# Binder changes against a DUF4177 domain-containing protein

The target is a DUF4177 domain-containing protein from Eubacteriales.

Target sequence: MYEYKYVNLLSDGVAAAKFQEHRAIIDQHAAQGWRYAGCIPTHISGSGVLCNLDLIFEREKEEFCHD

Starting minibinder: SEKSMLRAFMLKYALEAIEYSIEKAKELGNLEAAEFVKEEGSIILDLFEYQLEQAKEDEELKKAAENAINNMKILLEIAEEVIEELKKNQ

Co-folded model of the target and the binder:
Amino acid sequence: MYEYKYVNLLSDGVAAAKFQEHRAIIDQHAAQGWRYAGCIPTHISGSGVLCNLDLIFEREKEEFCHD
Amino acid sequence: SEKSMLRAFMLKYALEAIEYSIEKAKELGNLEAAEFVKEEGSIILDLFEYQLEQAKEDEELKKAAENAINNMKILLEIAEEVIEELKKNQ
Repeated sequence: MYEYKYVNLLSDGVAAAKFQEHRAIIDQHAAQGWRYAGCIPTHISGSGVLCNLDLIFEREKEEFCHD
Repeated sequence: SEKSMLRAFMLKYALEAIEYSIEKAKELGNLEAAEFVKEEGSIILDLFEYQLEQAKEDEELKKAAENAINNMKILLEIAEEVIEELKKNQ
């Protein structure tokens, strides 16, 4: 069973995404057991600008042995 | 596996979002938007390449990632042409 985490890469408005930040974010999450699964654009402005890009991470859930 | 299908879908969806963004910037004649979508597409292209590297022996995901990479490179060429055209109009 998997759990998911979403990280917004692009902020609102015209804030530019940085190439180095997306790789660093992926590497940091991998070090904590999160595997990169893909990205989802979640908002496109009326001007055609991608305002939000979410990075999707997944990790296997650990079940508790004790109820 | 099931994660292969989800990952392949996300590749296609992101590619289509950039295509739509380029078309919209061109329709509106918006140079700033065209320049920004080219930068965003370049980031997403790098994410596609990372995902191809992750695919390893998952042939379905590899093919989907390779296709998305090739199509994004074409879209980025189109975005550059839109930028150049808009710059000529001031």

All structures here were modeled, so every effect on binding is a prediction rather than a measurement.

## Trial 1

K3Y/R7Y/D46Q/Q54V ranked far worse than the starting binder, which remained the incumbent. Binder R7 and D46 had formed salt bridges with target E58 and R23, respectively, while binder Q54 had hydrogen-bonded to the backbone of target Y36. Removing those charges and the amide may have outweighed any relief of repulsion between binder K3 or R7 and target R35. The variant could not be placed reliably, so its contacts are unknown.

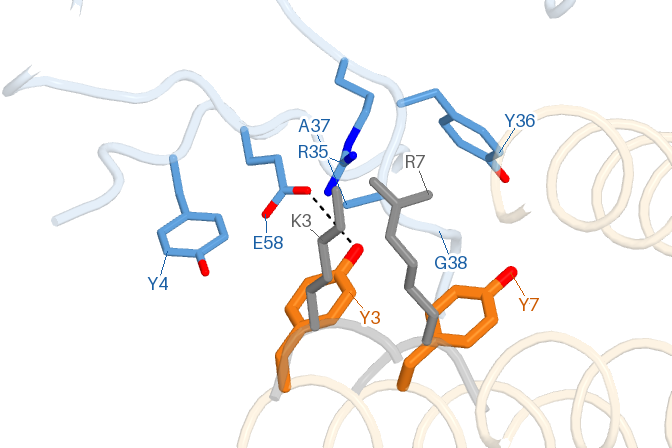
Binder R7Y/K3Y near target R35, A37 and E58, with old side chains in gray, new ones in orange and target residues in blue. Each close-up shows one of several predicted models, with close polar atoms joined by dashes; the description keeps to bonds found in a majority of the models.

## Trial 2

A25T/I44Y ranked worse and was dropped. In the binder's second helix, I44 had rested against target L53, and tyrosine also reached target C39, P41 and L50. Meanwhile, binder M10 lost contact with target A37 and G38. The larger ring may have shifted the fit, although A25T, which only grazed target S47 as before, cannot be cleared.

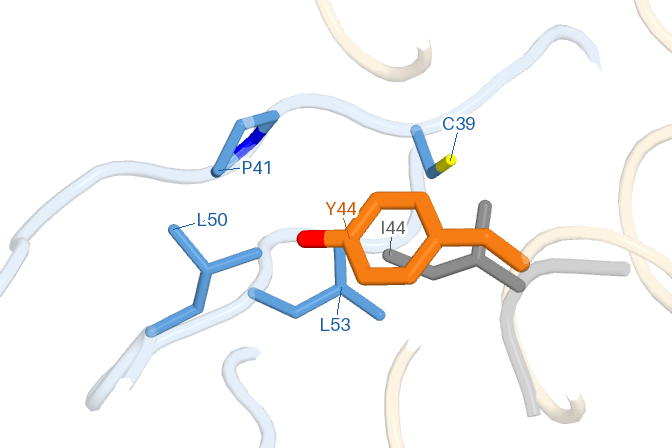
Binder I44Y with target C39, P41, L50 and L53.

## Trial 3

With R7K/L47P, the design ranked far worse. Binder L47, in helix 2, had nestled among target H22, Y36, C39 and L55. Proline offers less hydrophobic surface and disrupts helical hydrogen bonding, making it a likelier culprit than the charge-preserving R7K. No dependable complex emerged to check this against.

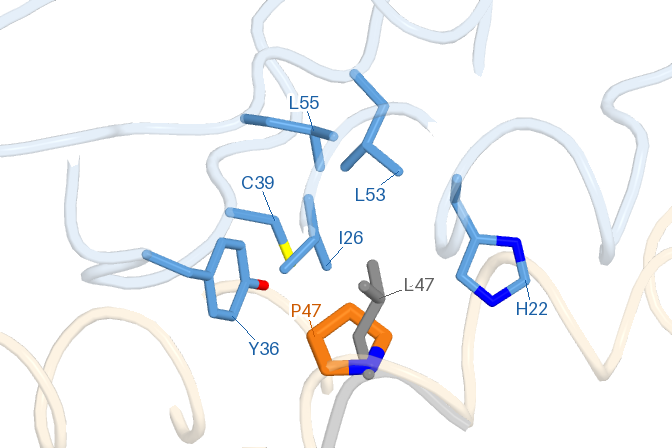
Binder L47P, overlaid on the incumbent's pose, with target H22, Y36, C39 and L55.

## Trial 4

The K24N/E32V variant ranked worse. Binder position 24, in helix 1, still touched target G48, and binder position 32 had no persistent target contact in either form. Farther away, binder Q54 lost its hydrogen bond to target Y36, and packing against target F19 passed from binder S42 to E40. The local contacts do not explain the decline.

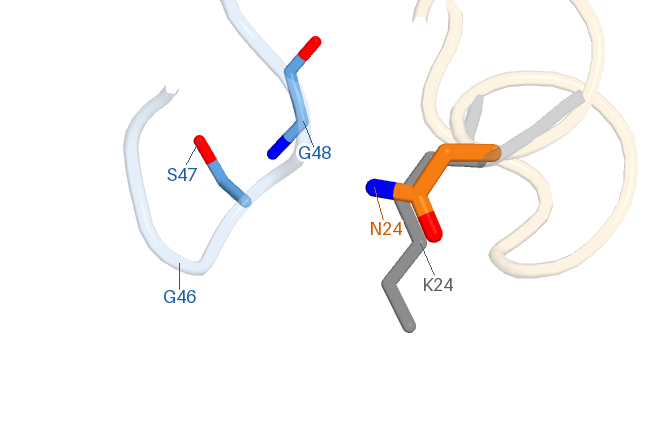
Binder K24N beside target G46, S47 and G48.

## Trial 5

A14F/L47E ranked far worse than the incumbent, and its binding geometry was uncertain. The small binder A14 had sat directly against target P41, where a phenyl ring might not fit. Glutamate at binder position 47 would also bring a charge into the largely hydrophobic patch around target Y36 and L55. Either could have been responsible.

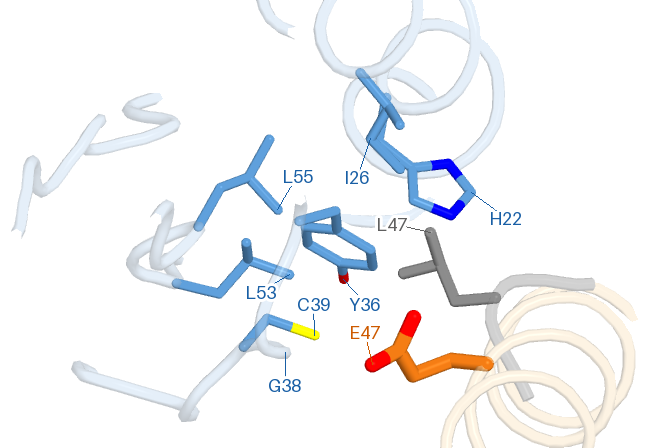
Binder L47E among target H22, Y36, C39 and L55.

## Trial 6

Combining E40Q/L47G gave a design that ranked far worse. Binder E40, in helix 2, had hydrogen-bonded to the backbone of target L50, something glutamine can also do. Glycine, however, removes all of binder L47's side-chain packing and tends to destabilize helices. That makes L47G the stronger suspect, though the variant had no reliable placement to inspect.

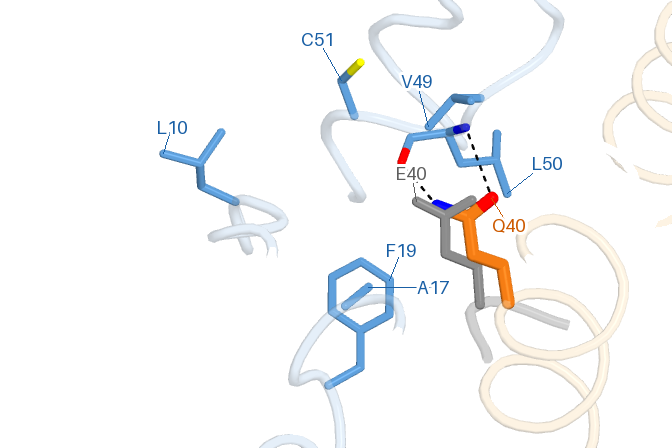
Binder E40Q near target L10, F19 and L50.

## Trial 7

K3R/L47K also ranked far worse, with no trustworthy model of the complex. Arginine preserved the charge at binder position 3, near target R35, whereas lysine introduced one where binder L47 had packed against target Y36, C39 and L55. The cost of shielding that charge from water is a plausible explanation.

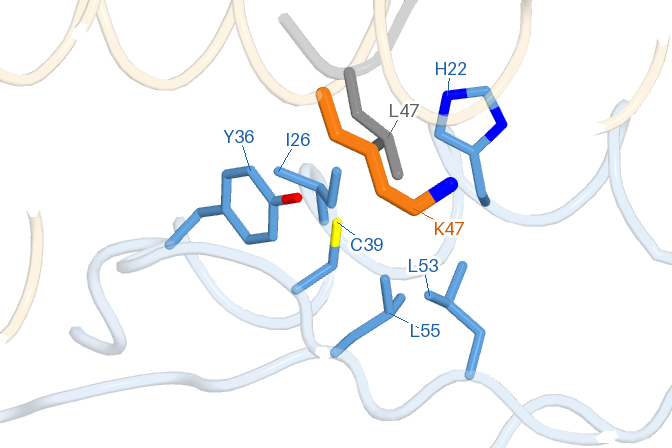
Binder L47K with target H22, Y36, C39 and L55.

## Trial 8

The design carrying S21L/A33V/F36Y/D46Y ranked far worse. It gave up binder S21, which had hydrogen-bonded to the backbone of target G48, and binder D46, which had engaged target H22 and R23. It also enlarged binder residues 33 and 36 beside the target loop containing V49. Lost polar contacts and crowding are both possible, but the modeled arrangement was too uncertain to distinguish them.

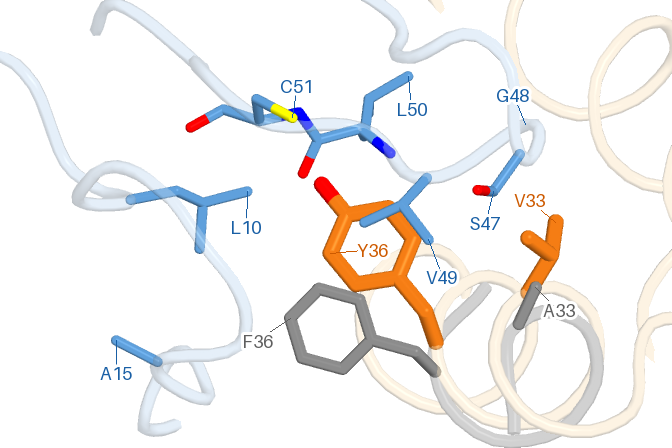
Binder F36Y/A33V, overlaid on the incumbent's pose, near target A15, S47 and V49.

## Trial 9

M10V/Y50M ranked worse. In binder helix 1, M10 had covered target A37, G38 and I40, while valine touched target I40 and I56. In helix 2, methionine kept binder Y50's contact with target I26 but lost target Y36. Reduced coverage of the target strand around Y36 may have mattered, despite new packing against target A16 and Q20 elsewhere.

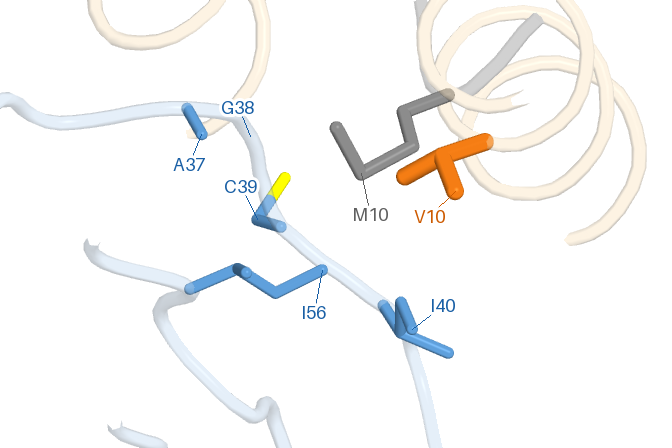
Binder M10V with target A37, G38, I40 and I56.

## Trial 10

After K24A/D46V, the design ranked far worse and lacked a well-defined position on the target. Valine cannot reproduce binder D46's hydrogen bond to target H22 or its salt bridge to target R23. That loss seems important, but shortening binder K24, which had lain against target G48, may also have contributed.

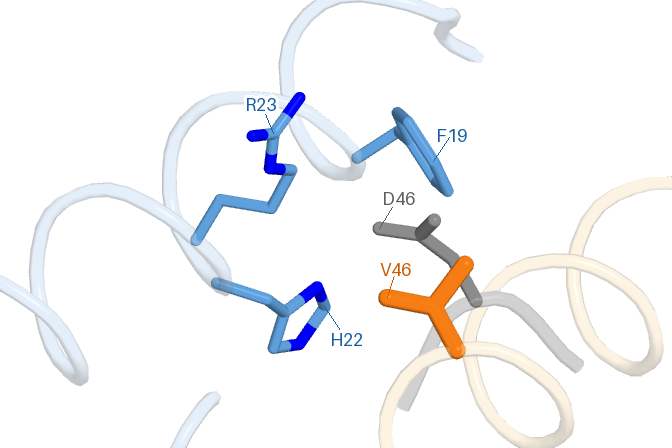
Binder D46V beside target F19, H22 and R23.

## Trial 11

M10R/F36K ranked better and became the incumbent. Where binder M10 had supplied only packing, arginine hydrogen-bonded to the backbone of target A37 and leaned on target I56. Its long stem and polar tip may suit a strand surface offering both hydrophobic side chains and accessible backbone.

Binder K36 kept phenylalanine's contact with target V49 but lost target A15. Binder I18, S21 and K24 also gained packing along the target's S47–L50 loop. Neither change was tested alone, so the gain belongs to the pair.

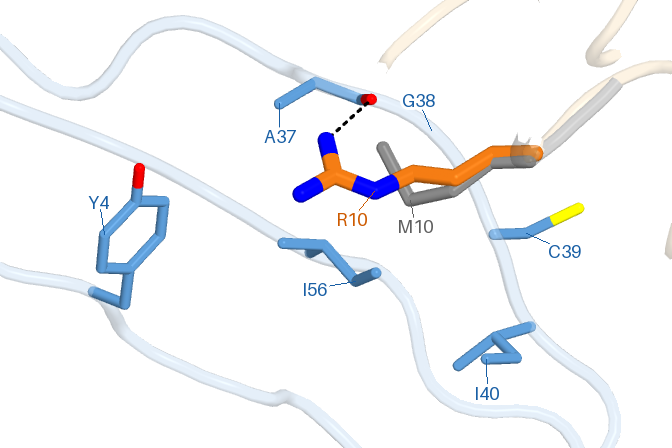
Binder M10R near target A37, I40 and I56.

## Trial 12

Against the new incumbent, L47K/Y50R ranked far worse. Binder L47 and Y50 had both packed against target Y36, with Y50 also covering target R23 and I26. Positive charges would probably suit this hydrophobic patch poorly and could repel target R23, although no credible bound structure was obtained.

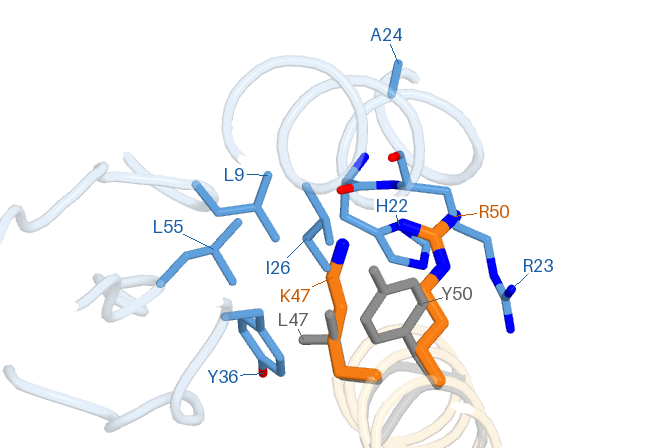
Binder L47K/Y50R, overlaid on the incumbent's pose, with target R23, I26, Y36 and L55.

## Trial 13

A17L/Q54R ranked far worse, leaving the binding mode unresolved. Binder A17 had fitted against target P41, so leucine may have been too bulky. In helix 2, arginine may have been unable to match the geometry of binder Q54's hydrogen bond to target Y36, and it would add positive charge near target R35.

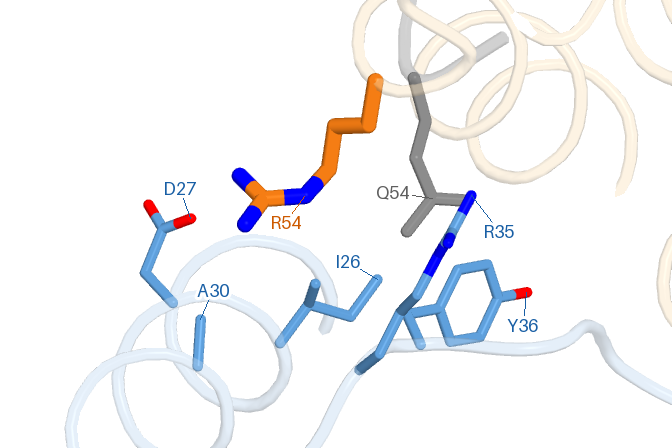
Binder Q54R near target I26, R35 and Y36.

## Trial 14

The pair A17G/S21M ranked far worse. Glycine lost binder A17's packing against target P41. Methionine at binder position 21 reached target I44, G48 and L50 but sacrificed serine's hydrogen bond to the G48 backbone. Binder I18, K24 and K36 also lost contacts with that loop, suggesting that the extra local packing came at the expense of the surrounding fit.

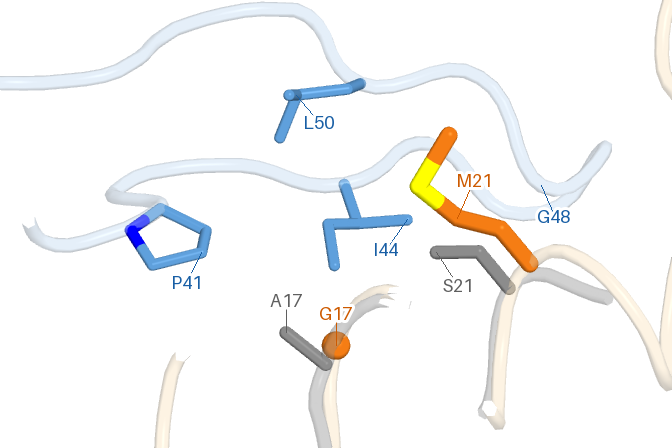
Binder S21M/A17G with target P41, I44, G48 and L50.

## Trial 15

With R10L/D46T, the binder ranked far worse and could not be positioned with confidence. Leucine's side chain cannot donate binder R10's hydrogen bond to target A37, and threonine lacks the charge that paired binder D46 with target R23. Weakening polar attachments on both helices is a reasonable explanation, though their separate costs are unknown.

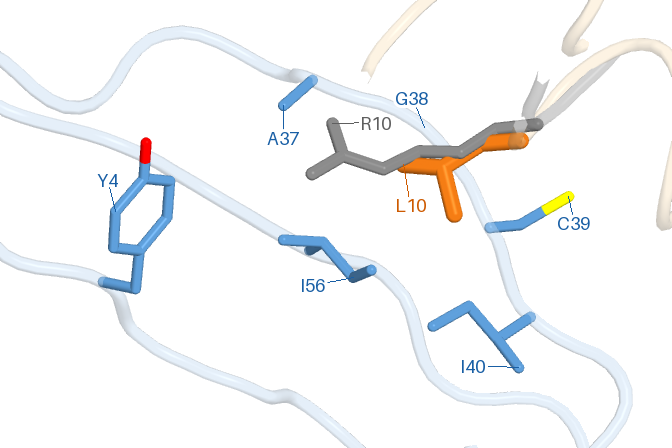
Binder R10L beside target A37, I40 and I56.

## Trial 16

D46E/L47I ranked far worse, despite preserving charge and hydrophobicity. Glutamate extends the acid that had met target H22 and R23, while isoleucine branches closer to the backbone than the leucine that had fitted against target Y36 and L55. No reliable contacts could be read, but the result suggests that exact shape matters at one or both binder positions.

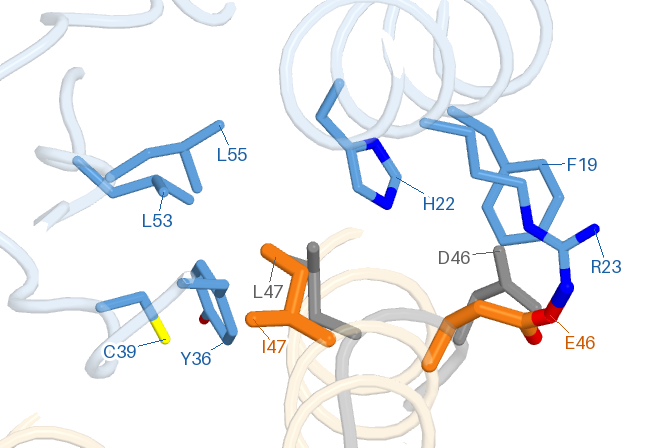
Binder L47I/D46E among target H22, R23, Y36 and L55.

## Trial 17

I43L/E53L ranked about the same, so the incumbent stayed. In binder helix 2, L43 kept isoleucine's contacts with target F19 and H22 and added target L9 and L10. Replacing binder E53 removed a salt bridge to target R23. The effects may have canceled, or both may have been small.

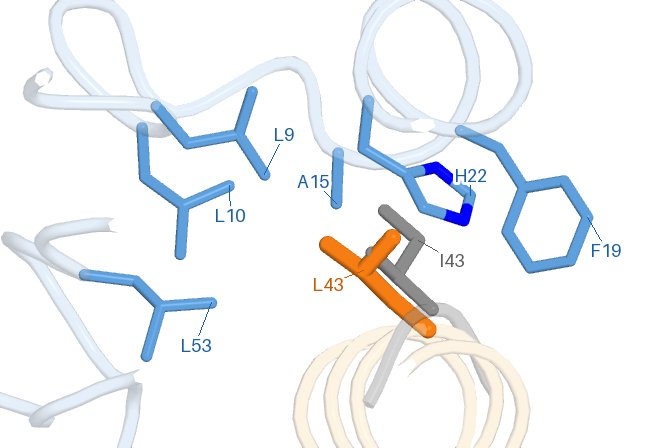
Binder I43L with target L9, L10, F19 and H22.

## Trial 18

The K3R/E40Q design ranked better, and both changes were carried forward. In the incumbent, binder K3 had packed against target Y2 and formed a salt bridge with target E58. Arginine retained both interactions and added a hydrogen bond to target Y2, consistent with its broader array of donors. Binder Q40 preserved glutamate's packing and hydrogen bond with target L50, perhaps at a lower cost for shedding water. Either change could have supplied the gain.

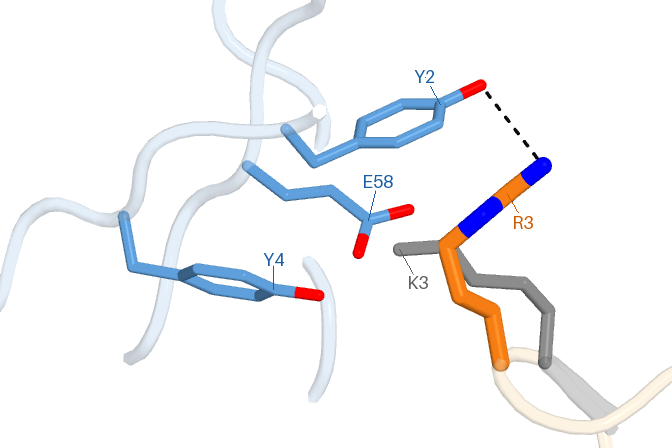
Binder K3R beside target Y2, Y4 and E58.

## Trial 19

R7K/A25V/E53G/L86I ranked better and was kept. Binder K7 still touched target A37 and paired with target E58, but lost arginine's hydrogen bond to the target Y36 backbone. Binder V25 only brushed target S47 and G48, while binder G53 and I86, the latter in helix 3, made no lasting target contact. Elsewhere, binder Q51 gained a hydrogen bond to the target A37 backbone, and some packing against target S47 and G48 disappeared. These mixed shifts do not clearly explain the improvement.

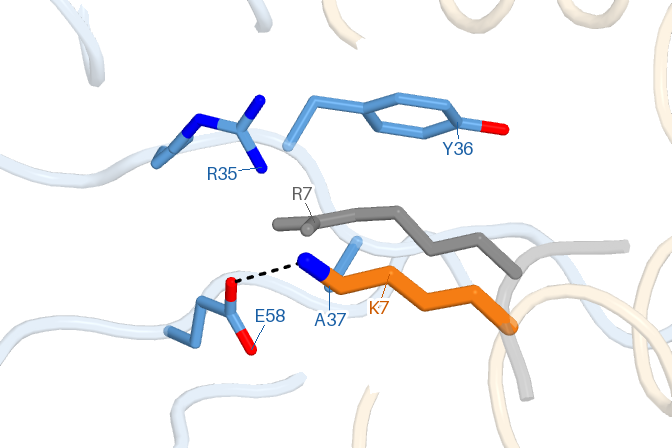
Binder R7K with target R35, Y36, A37 and E58.

## The final design and what the predictions favor

The best design came from trial 19 and ranked far better than the start, with a confidently predicted interface. It carried K3R/R7K/M10R/A25V/F36K/E40Q/E53G/L86I.

Final sequence: SERSMLKAFRLKYALEAIEYSIEKVKELGNLEAAEKVKEQGSIILDLFEYQLGQAKEDEELKKAAENAINNMKILLEIAEEVIEEIKKNQ

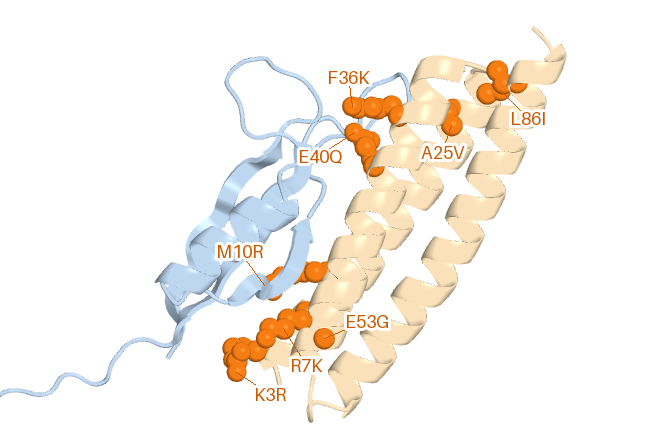
The final complex, with the target in pale blue, the binder in pale orange and side chains that differ from the start as orange spheres.

On binder helix 2, the predictions favor a hydrophobic face of I43, I44, L47 and Y50 covering target F19, I26, Y36, L53 and L55, with the short acid of binder D46 meeting target H22 and R23. Every variant that replaced binder D46 or L47 ranked far worse, though always with other changes present. Amides at binder positions 40, 51 and 54 suit the backbone of target L50, A37 and Y36, respectively.

On helix 1, they favor long basic side chains, with binder R3 and K7 near target E58 and binder R10 reaching the target A37 backbone. Farther along, small residues appear preferable: alanines at binder positions 14 and 17 against target P41, and serine at 21 for the target G48 backbone.

The predictions argue against charge, proline or glycine at binder position 47, and even conservative changes at 46 and 47 look risky. They also discourage adding bulk near target P41 and G48 merely to gain packing, especially at the price of a hydrogen bond to the target's backbone.